Biochemist: What is the target, and what design do we start from?

Structural biologist: The target is a DUF86 domain-containing protein from Cytophagales, possibly just one domain of it, and the design is a 66-residue minibinder. All structures and binding outcomes here are computed predictions rather than measurements.

Target sequence: MDNQEIINQHLVRIVDLLGEVLAQVKGMDYQTFESNEQVKDTVYENLQEIGQAADELTRHNTFPEDLEVIANLKNFNGATYNQVTETNHQMVFGVIQNDFEEIIDIITEHELYQNRLS

Starting design: QEKSESEKEKERLIRRYLFMKKMAQFGLIKAEFMVERGEMSPEDYEEFVAELEAELEAKFEKVLAQ

This is the structural model for those sequences.
């Protein structure tokens, strides 16, 4: 079994999901995000999938440590368990707004992500 | 105003540390809900917190070391 192909598939999925979340909140301020239950439900569903993919990735013995940002994404696993409180939604919205573009850049610039085309 | 490569690398390390802190805080909020719902024991919660604090401390030391 080729672990690098499995890693690449999960990296592609994580990047696609991160991009979907960014698109879902594009142009919103926090009040718009917090008041829109359908957008929040979809965002939290996608965050859960990101966390699950990250958790699966980090279980492989050959997972590269220079992508440690992926280990941090594991904490999105279980995002659907958060209560609908203002503090939780503010923190989630802030992470999307402040961090997701850099995370996408880190992953897409990595050799393991780009190797899917070779 | 142009920054040196060393300054750019330190800024990247700081941003990644700050991201790690935000994600640890989110993980703590999740764990607190799990304890409240009986899905995680208080003992498992304390162990989870200790592991997160150790990871944050180790990452911060890397930031200080350059």
């Amino acid at each position: 079994m080729d672990n690098q192909e499995i890693i690449n598939q999960h990296l592609v999925r994580i990047v696609d999901l991160l991009g979907e979340v960014l698109a879902q909140v594009k142009g919103m301020d926090y009040q718009t995000f917090e008041s829109n239950e359908q957008v929040k439900d979809t965002v939290y569903e996608n965050l859960q999938e990101i966390g699950q993919a990250a958790d699966e990735l980090t279980r492989h013995n050959t997972f590269p440590e220079d992508l440690e940002v992926i280990a941090n994404l594991k904490n999105f696993n279980g995002a659907t368990y958060n209560q609908v409180t203002e503090t939780n939604h503010q923190m989630v919205f802030g992470v999307i707004q402040n961090d997701f573009e850099e995370i996408i850049d880190i992953i897409t610039e990595h050799e393991l992500y780009q190797n899917r085309l070779s | 105003q142009e920054k040196s490569e060393s300054e750019k690398e330190k800024e990247r390390l700081i941003r990644r540390y700050l991201f790690m802190k935000k994600m640890a805080q989110f993980g703590l909020i999740k764990a607190e809900f799990m304890v409240e719902r009986g899905e995680m024991s208080p003992e498992d919660y304390e162990e989870f917190v200790a592991e997160l604090e150790a990871e944050l401390e180790a990452k911060f030391e890397k930031v200080l070391a350059q």

Biochemist: How does it sit?

Structural biologist: Its first helix lies across a mostly helical face of the target. Binder Phe19, Met23 and Phe26 cover a hydrophobic strip that includes target Val69, Phe76, Met91, Val92, Val95 and Ile103. Binder Arg15 and Lys22 form salt bridges with target Glu102 and Asp99, while Lys59, on the binder's second helix, pairs with target Glu68.

Biochemist: What does p.Arg16Gln + p.Arg37Asn do?

Structural biologist: It is neither a better nor a poorer predicted binder, so the baseline stays. Binder Gln16 rests against target Ile106, and binder Asn37 hydrogen-bonds to target Gln83. Both arginines only grazed those partners, but the closer contacts bring no evident gain.

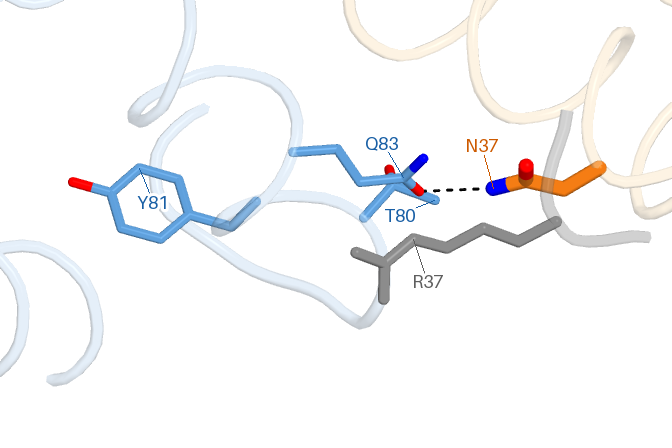
The p.Arg37Asn change near target Thr80, Tyr81 and Gln83, with the old side chain gray, the new one orange and target residues blue. Dashes in these pictures mark polar contacts in a single prediction; the discussion ignores those that don't recur across predictions.

Biochemist: And p.Arg15Lys + p.Phe26Ala?

Structural biologist: That is a poorer predicted binder, with no reliable placement on the target. Lysine keeps the charge that binder Arg15 offered target Glu102, but alanine removes the ring lying against target Phe76, Met91 and Val92. I suspect the missing ring, though the changes aren't separated.

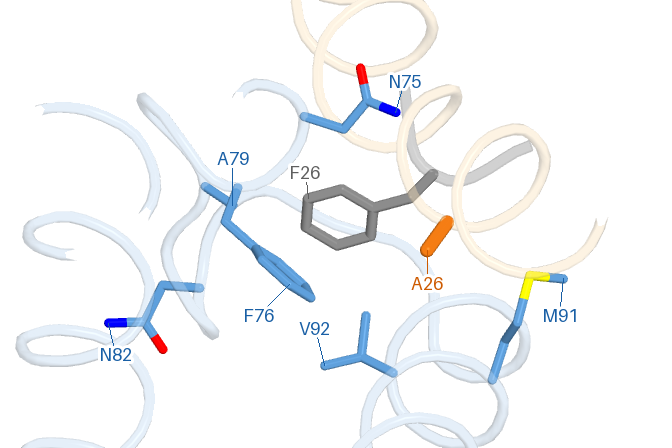
The p.Phe26Ala change near target Phe76, Met91 and Val92.

Biochemist: What about p.Arg16Ile + p.Phe26Asn?

Structural biologist: This pair makes a poorer predicted binder, and its position is uncertain. Binder Arg16 had little contact to lose, whereas Asn26 would bring a small polar amide to a hydrophobic target patch, plausibly a bad match.

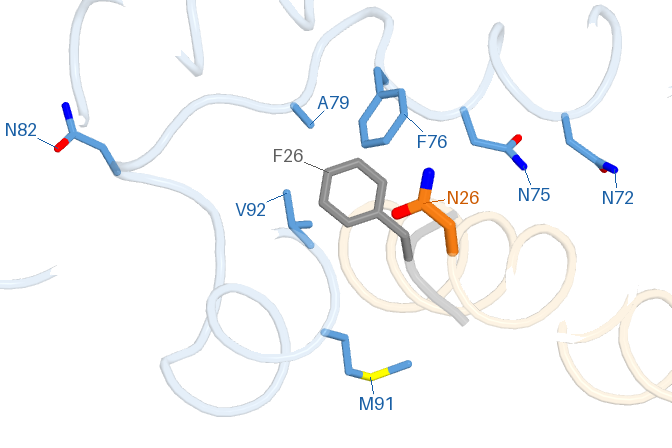
The p.Phe26Asn change near target Phe76, Ala79 and Met91.

Biochemist: How does p.Arg16Ile + p.Met23Ile fare?

Structural biologist: It is a better predicted binder and becomes the baseline. Binder Ile16 settles against target Ile106. Binder Ile23 keeps methionine's contacts with target Asn72, Phe76 and Val95, though a backbone hydrogen bond to Asn75 goes. Nearby, binder Phe19 reaches target Phe100, and binder Met20 gains a backbone hydrogen bond with target Asn72. Branched hydrophobic side chains may fit this strip more snugly, but neither change can claim the credit alone.

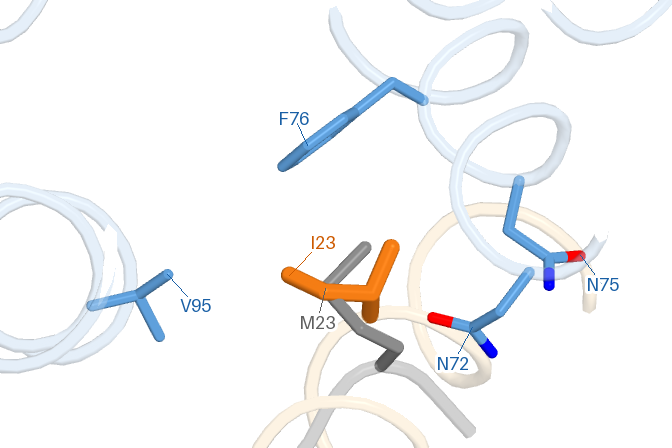
The p.Met23Ile change near target Asn72, Asn75, Phe76 and Val95.

Biochemist: What happens with p.Lys22Arg?

Structural biologist: We get a far poorer predicted binder. Binder Lys22 lay against target Val95, and with arginine the complex has no dependable arrangement. The charge is unchanged, so the broader guanidinium tip may be the difficulty.

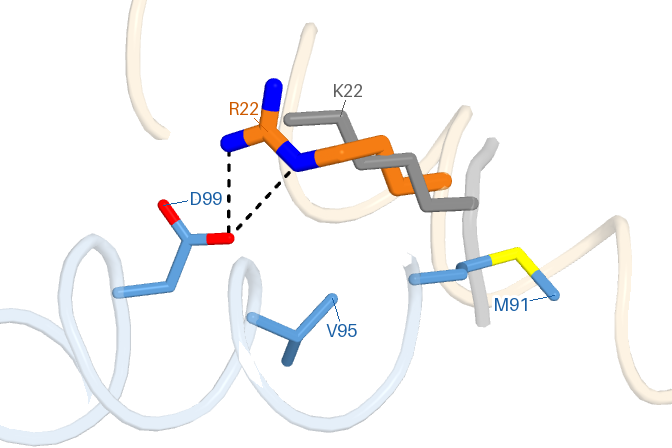
The p.Lys22Arg change near target Met91, Val95 and Asp99.

Biochemist: And p.Arg12Glu + p.Ile16Val + p.Ala24Pro?

Structural biologist: The result is a far poorer predicted binder that cannot be placed with confidence. Binder Glu12 would face target Glu102 with like charge where arginine made a salt bridge, and binder Val16 offers less surface to target Ile106. Proline could also disrupt the binder's first helix. Any of these might contribute.

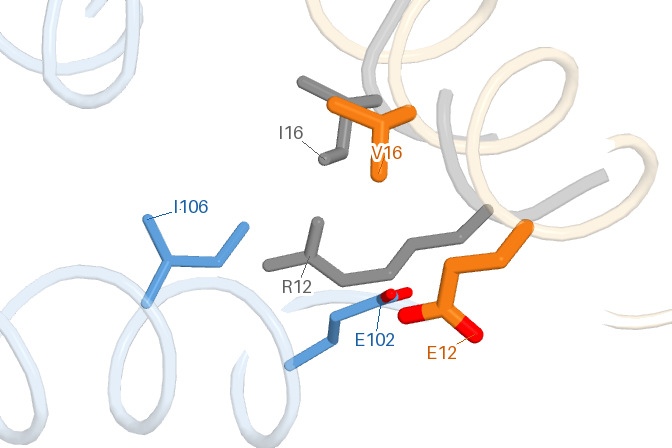
The p.Arg12Glu and p.Ile16Val changes near target Glu102 and Ile106, with the variant overlaid on the earlier design's pose.

Biochemist: What comes of p.Lys22Val + p.Lys62Asn?

Structural biologist: A far poorer predicted binder, without a trustworthy pose. Valine lacks the reach and charge of binder Lys22, which lay along target Val95, and asparagine cannot keep binder Lys62's salt bridge to target Glu68. Their separate effects are unknown.

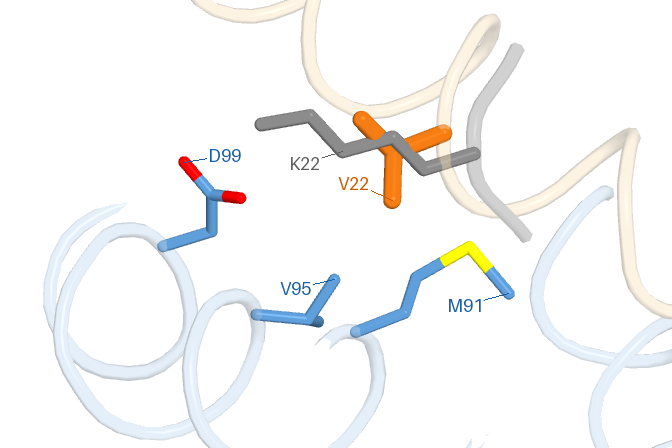
The p.Lys22Val change near target Met91, Val95 and Asp99.

Biochemist: How about p.Lys59Gln?

Structural biologist: This variant is a better predicted binder, and it is carried forward. Binder Gln59 only brushes target Glu68, giving up lysine's salt bridge. Meanwhile, binder Met20 meets target Glu68, binder Glu55 pairs with target Lys74, and binder Lys62 hydrogen-bonds to the backbone of target Glu65. Releasing one charge pair may let the neighbors settle more favorably.

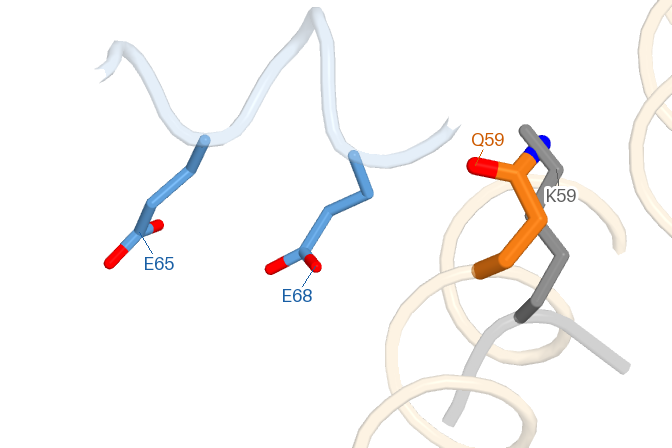
The p.Lys59Gln change near target Glu65 and Glu68.

Biochemist: What does p.Gly27Glu + p.Glu55Gln give?

Structural biologist: It gives a poorer predicted binder. Binder Glu27 presses on target Asn75, which glycine hardly reached, and hydrogen-bonds to the backbone of target Gly78. However, neutral Gln55 on the binder loses the salt bridge to target Lys74, and binder Phe19 leaves target Phe100. Those losses may outweigh the additions.

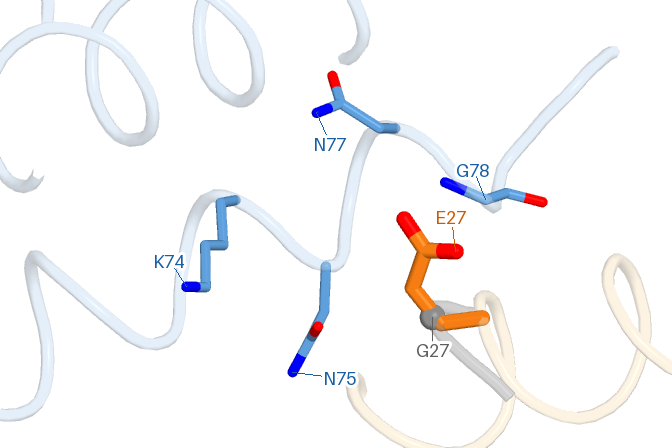
The p.Gly27Glu change near target Lys74, Asn75, Asn77 and Gly78.

Biochemist: And p.Lys22Arg on the present baseline?

Structural biologist: Here too it is a far poorer predicted binder. Binder Arg22 keeps lysine's contact with target Val95 and its salt bridge to Asp99. Elsewhere, binder Phe19 loses target Phe100, and binder Ile23 trades target Asn75 for Leu73. These modest differences don't explain so large a drop.

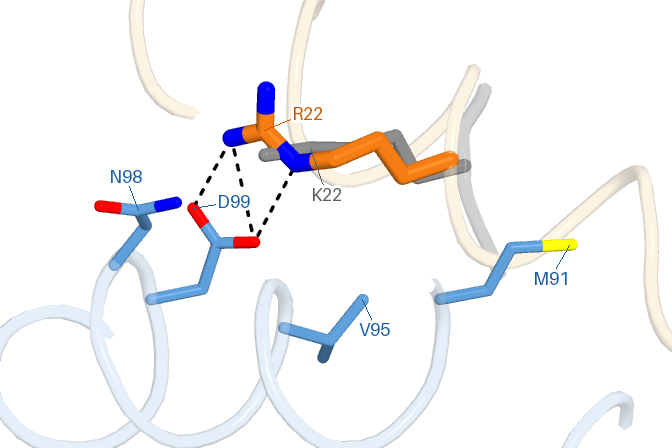
The p.Lys22Arg change near target Val95, Asn98 and Asp99.

Biochemist: What about p.Phe26Tyr + p.Lys30Glu?

Structural biologist: Together they yield a far poorer predicted binder, with no convincing placement. Binder Tyr26 would add a hydroxyl to a ring nestled among target Phe76, Ala79, Met91 and Val92, where it might lack a partner. Binder Glu30 reverses the charge beside target Gly78 and Tyr81. Either could matter.

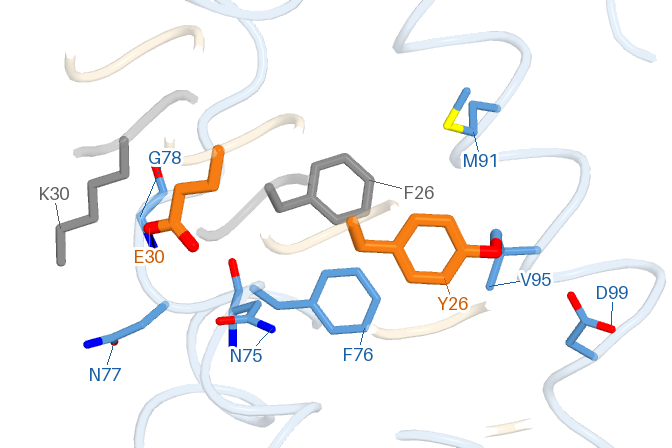
The p.Phe26Tyr and p.Lys30Glu changes near target Phe76, Gly78 and Met91.

Biochemist: How does p.Phe19Pro + p.Gln25Leu + p.Gly27His do?

Structural biologist: It is a far poorer predicted binder, and its pose is unresolved. Binder Phe19 touched a broad patch including target Val69, Leu73, Phe100 and Ile103; proline removes the ring and probably strains the helix. The binder's Leu25 and His27 also alter what faces target Met91 and Asn75, so the cause is uncertain.

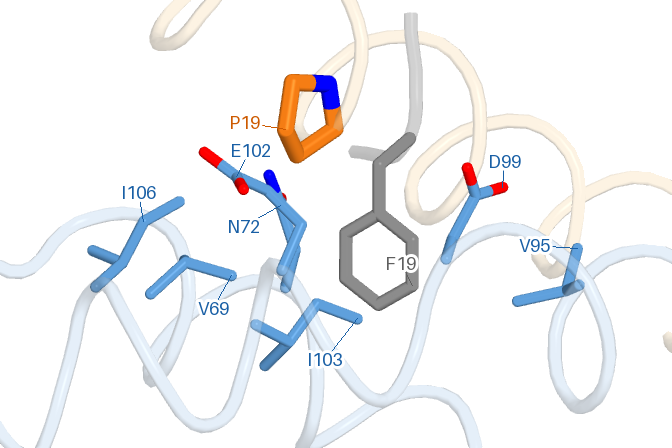
The p.Phe19Pro change near target Val69, Val95 and Ile103.

Biochemist: And p.Arg12Leu + p.Gly27Thr?

Structural biologist: That variant is a far poorer predicted binder. Binder Leu12 lies against target Glu102 and Ile106, and binder Thr27 hydrogen-bonds to target Asn75, both at previously faint contacts. But the whole binder shifts, losing Phe19's contact with target Phe100 and Met20's backbone hydrogen bond with target Asn72. The local gains may come at the expense of overall fit.

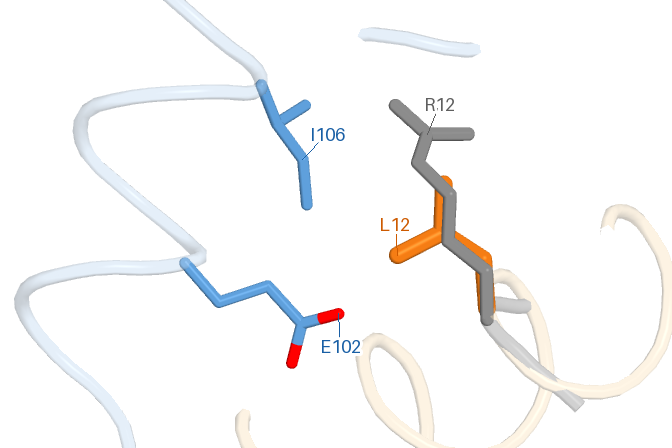
The p.Arg12Leu change near target Glu102 and Ile106.

Biochemist: What is the outcome of p.Ile16Arg + p.Met20Gln + p.Phe26Leu?

Structural biologist: A far poorer predicted binder, which finds no clear seat. Binder positions 16 and 20 turn polar where both met target Val69, and binder Leu26 offers less surface to target Phe76 and Met91. Thinning the hydrophobic face along its length is a plausible cause.

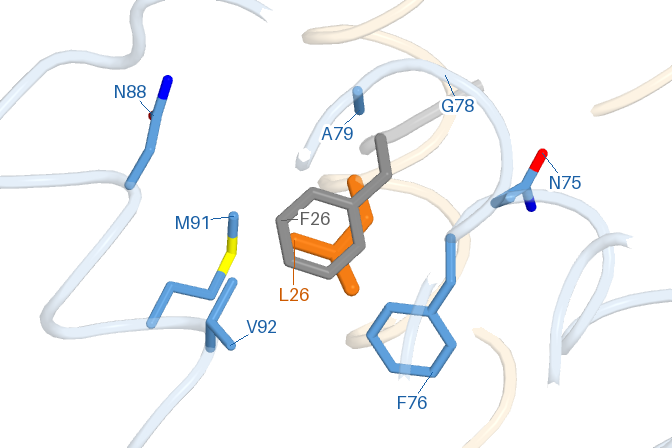
The p.Phe26Leu change near target Phe76, Met91 and Val92.

Biochemist: What does p.Ala24Thr do?

Structural biologist: As a predicted binder it is about level with the baseline, which stays. Binder Thr24 hydrogen-bonds to target Asn72, which alanine scarcely touched, and binder Lys62 pairs with target Glu68. The new bonds may merely replace ones made with water.

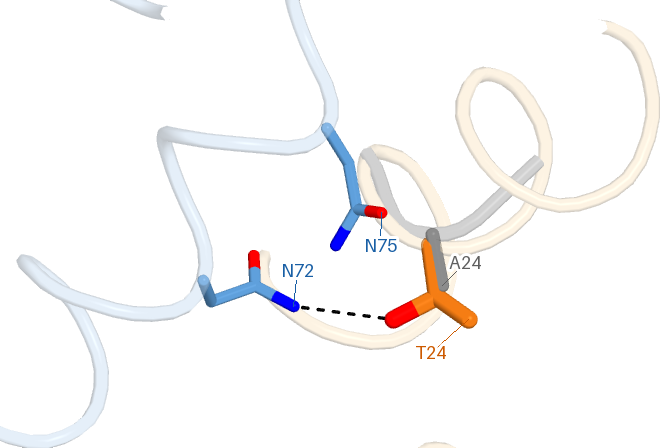
The p.Ala24Thr change near target Asn72 and Asn75.

Biochemist: And p.Ile23Pro + p.Phe33Tyr?

Structural biologist: This is a far poorer predicted binder, with no credible docking. Binder Ile23 sat centrally against target Phe76 and Val95, and proline there would remove a helical backbone hydrogen bond. That seems a likelier cause than adding a hydroxyl to binder Phe33 beside target Tyr81, though neither is isolated.

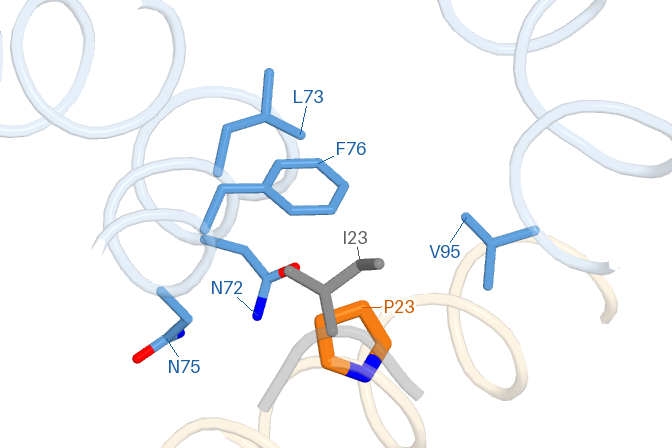
The p.Ile23Pro change near target Asn72, Phe76 and Val95, with the variant overlaid on the earlier design's pose.

Biochemist: What about p.Lys30Glu alone?

Structural biologist: By itself it makes a poorer predicted binder. Binder Glu30 still meets target Gly78 but loses Tyr81, perhaps because lysine's longer chain suits that ring. The salt bridge from binder Glu55 to target Lys74 also goes. The drop is milder than with p.Phe26Tyr included, suggesting that tyrosine added its own penalty.

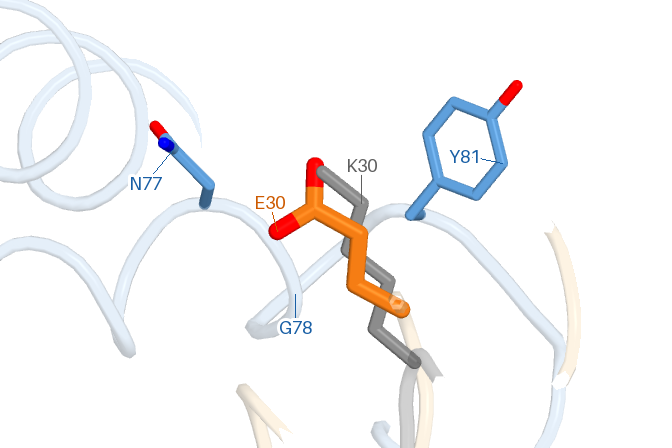
The p.Lys30Glu change near target Asn77, Gly78 and Tyr81.

Biochemist: How does p.Phe19Ile + p.Ala24Thr + p.Ile29Met fare?

Structural biologist: It is a better predicted binder and takes over as the baseline. Binder Ile19 covers a smaller patch than phenylalanine did, keeping target Asp99 and Ile103 and adding Glu102. Binder Thr24 hydrogen-bonds to target Asn72, and binder position 29 switches from target Asn82 to Met91, a natural hydrophobic partner for methionine. Binder Met34 also reaches target Tyr81. Since threonine alone made little difference, the gain probably involves one or both of the other changes.

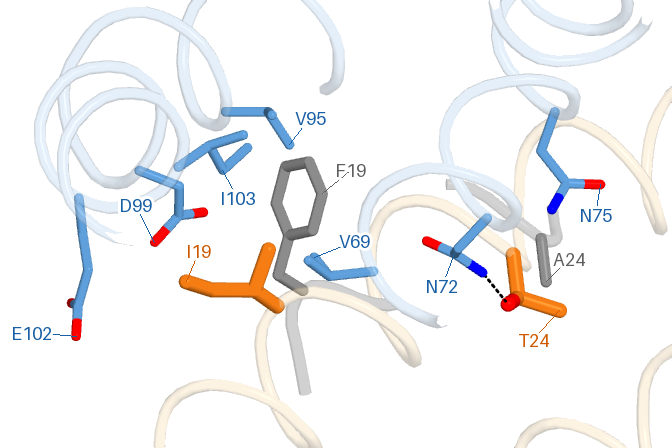
The p.Phe19Ile and p.Ala24Thr changes near target Asn72, Asp99, Glu102 and Ile103.

Biochemist: And p.Arg37Asn on this baseline?

Structural biologist: The variant is a poorer predicted binder. Binder Arg37 lies against target Tyr81 and hydrogen-bonds to both it and Asn82; the shorter asparagine keeps only the hydrogen bond to Tyr81. The same change appeared in an earlier neutral pair, when arginine hardly touched the target, so its cost probably depends on how engaged that arginine is.

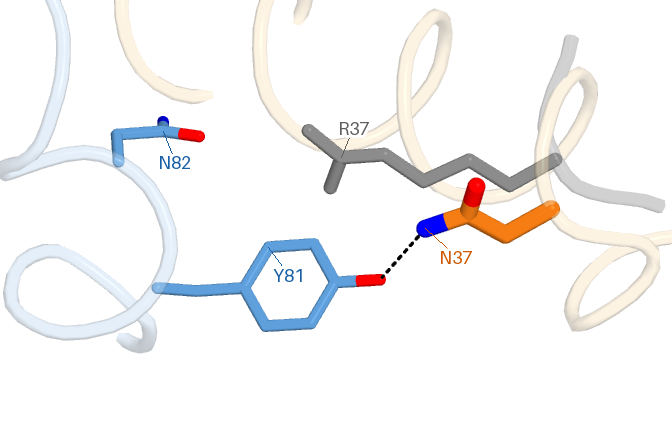
The p.Arg37Asn change near target Tyr81 and Asn82.

Biochemist: Which design comes out best overall?

Structural biologist: The one carrying p.Arg16Ile + p.Phe19Ile + p.Met23Ile + p.Ala24Thr + p.Ile29Met + p.Lys59Gln. It is a far better predicted binder than the starting design, and its interface is modelled with confidence.

Final design: QEKSESEKEKERLIRIYLIMKKITQFGLMKAEFMVERGEMSPEDYEEFVAELEAELEAQFEKVLAQ

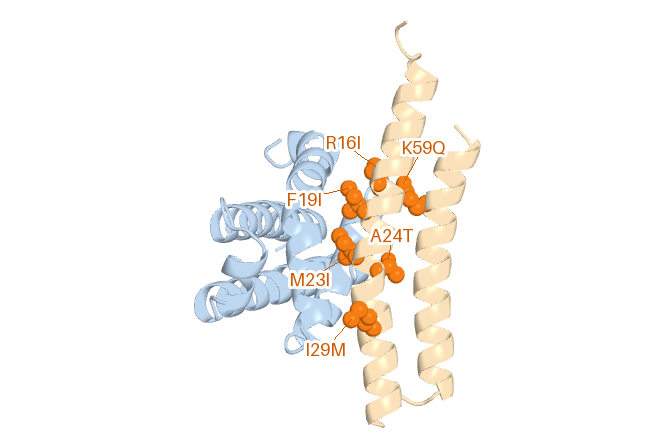
The whole final complex, with the target pale blue, the binder pale orange and side chains that differ from the start as orange spheres.

Biochemist: So what does this target want from a binder?

Structural biologist: The predictions favor an unbroken helix with a hydrophobic face. Binder isoleucines at 16, 19 and 23, together with Met20, cover target Val69, Leu73, Phe76, Val95, Ile103 and Ile106. Binder Phe26 sits against target Phe76, Met91 and Val92, with the binder's Met29 alongside. Every variant replacing Phe26 is a poorer predicted binder, although each carries other changes too.

Around that face, they favor long, positive binder side chains: Lys22 at target Asp99, and Lys30 and Arg37 at target Tyr81. The best design also keeps binder Arg15 paired with target Glu102 and binder Glu55 with target Lys74, while neutral glutamine is preferred to lysine at binder position 59.

On the binder, they argue against arginine at 22, glutamate at 30 and shortening an engaged Arg37. Less directly, they discourage prolines in the first helix and larger residues in place of Gly27. An extra hydrogen bond or salt bridge alone is no assurance of better predicted binding.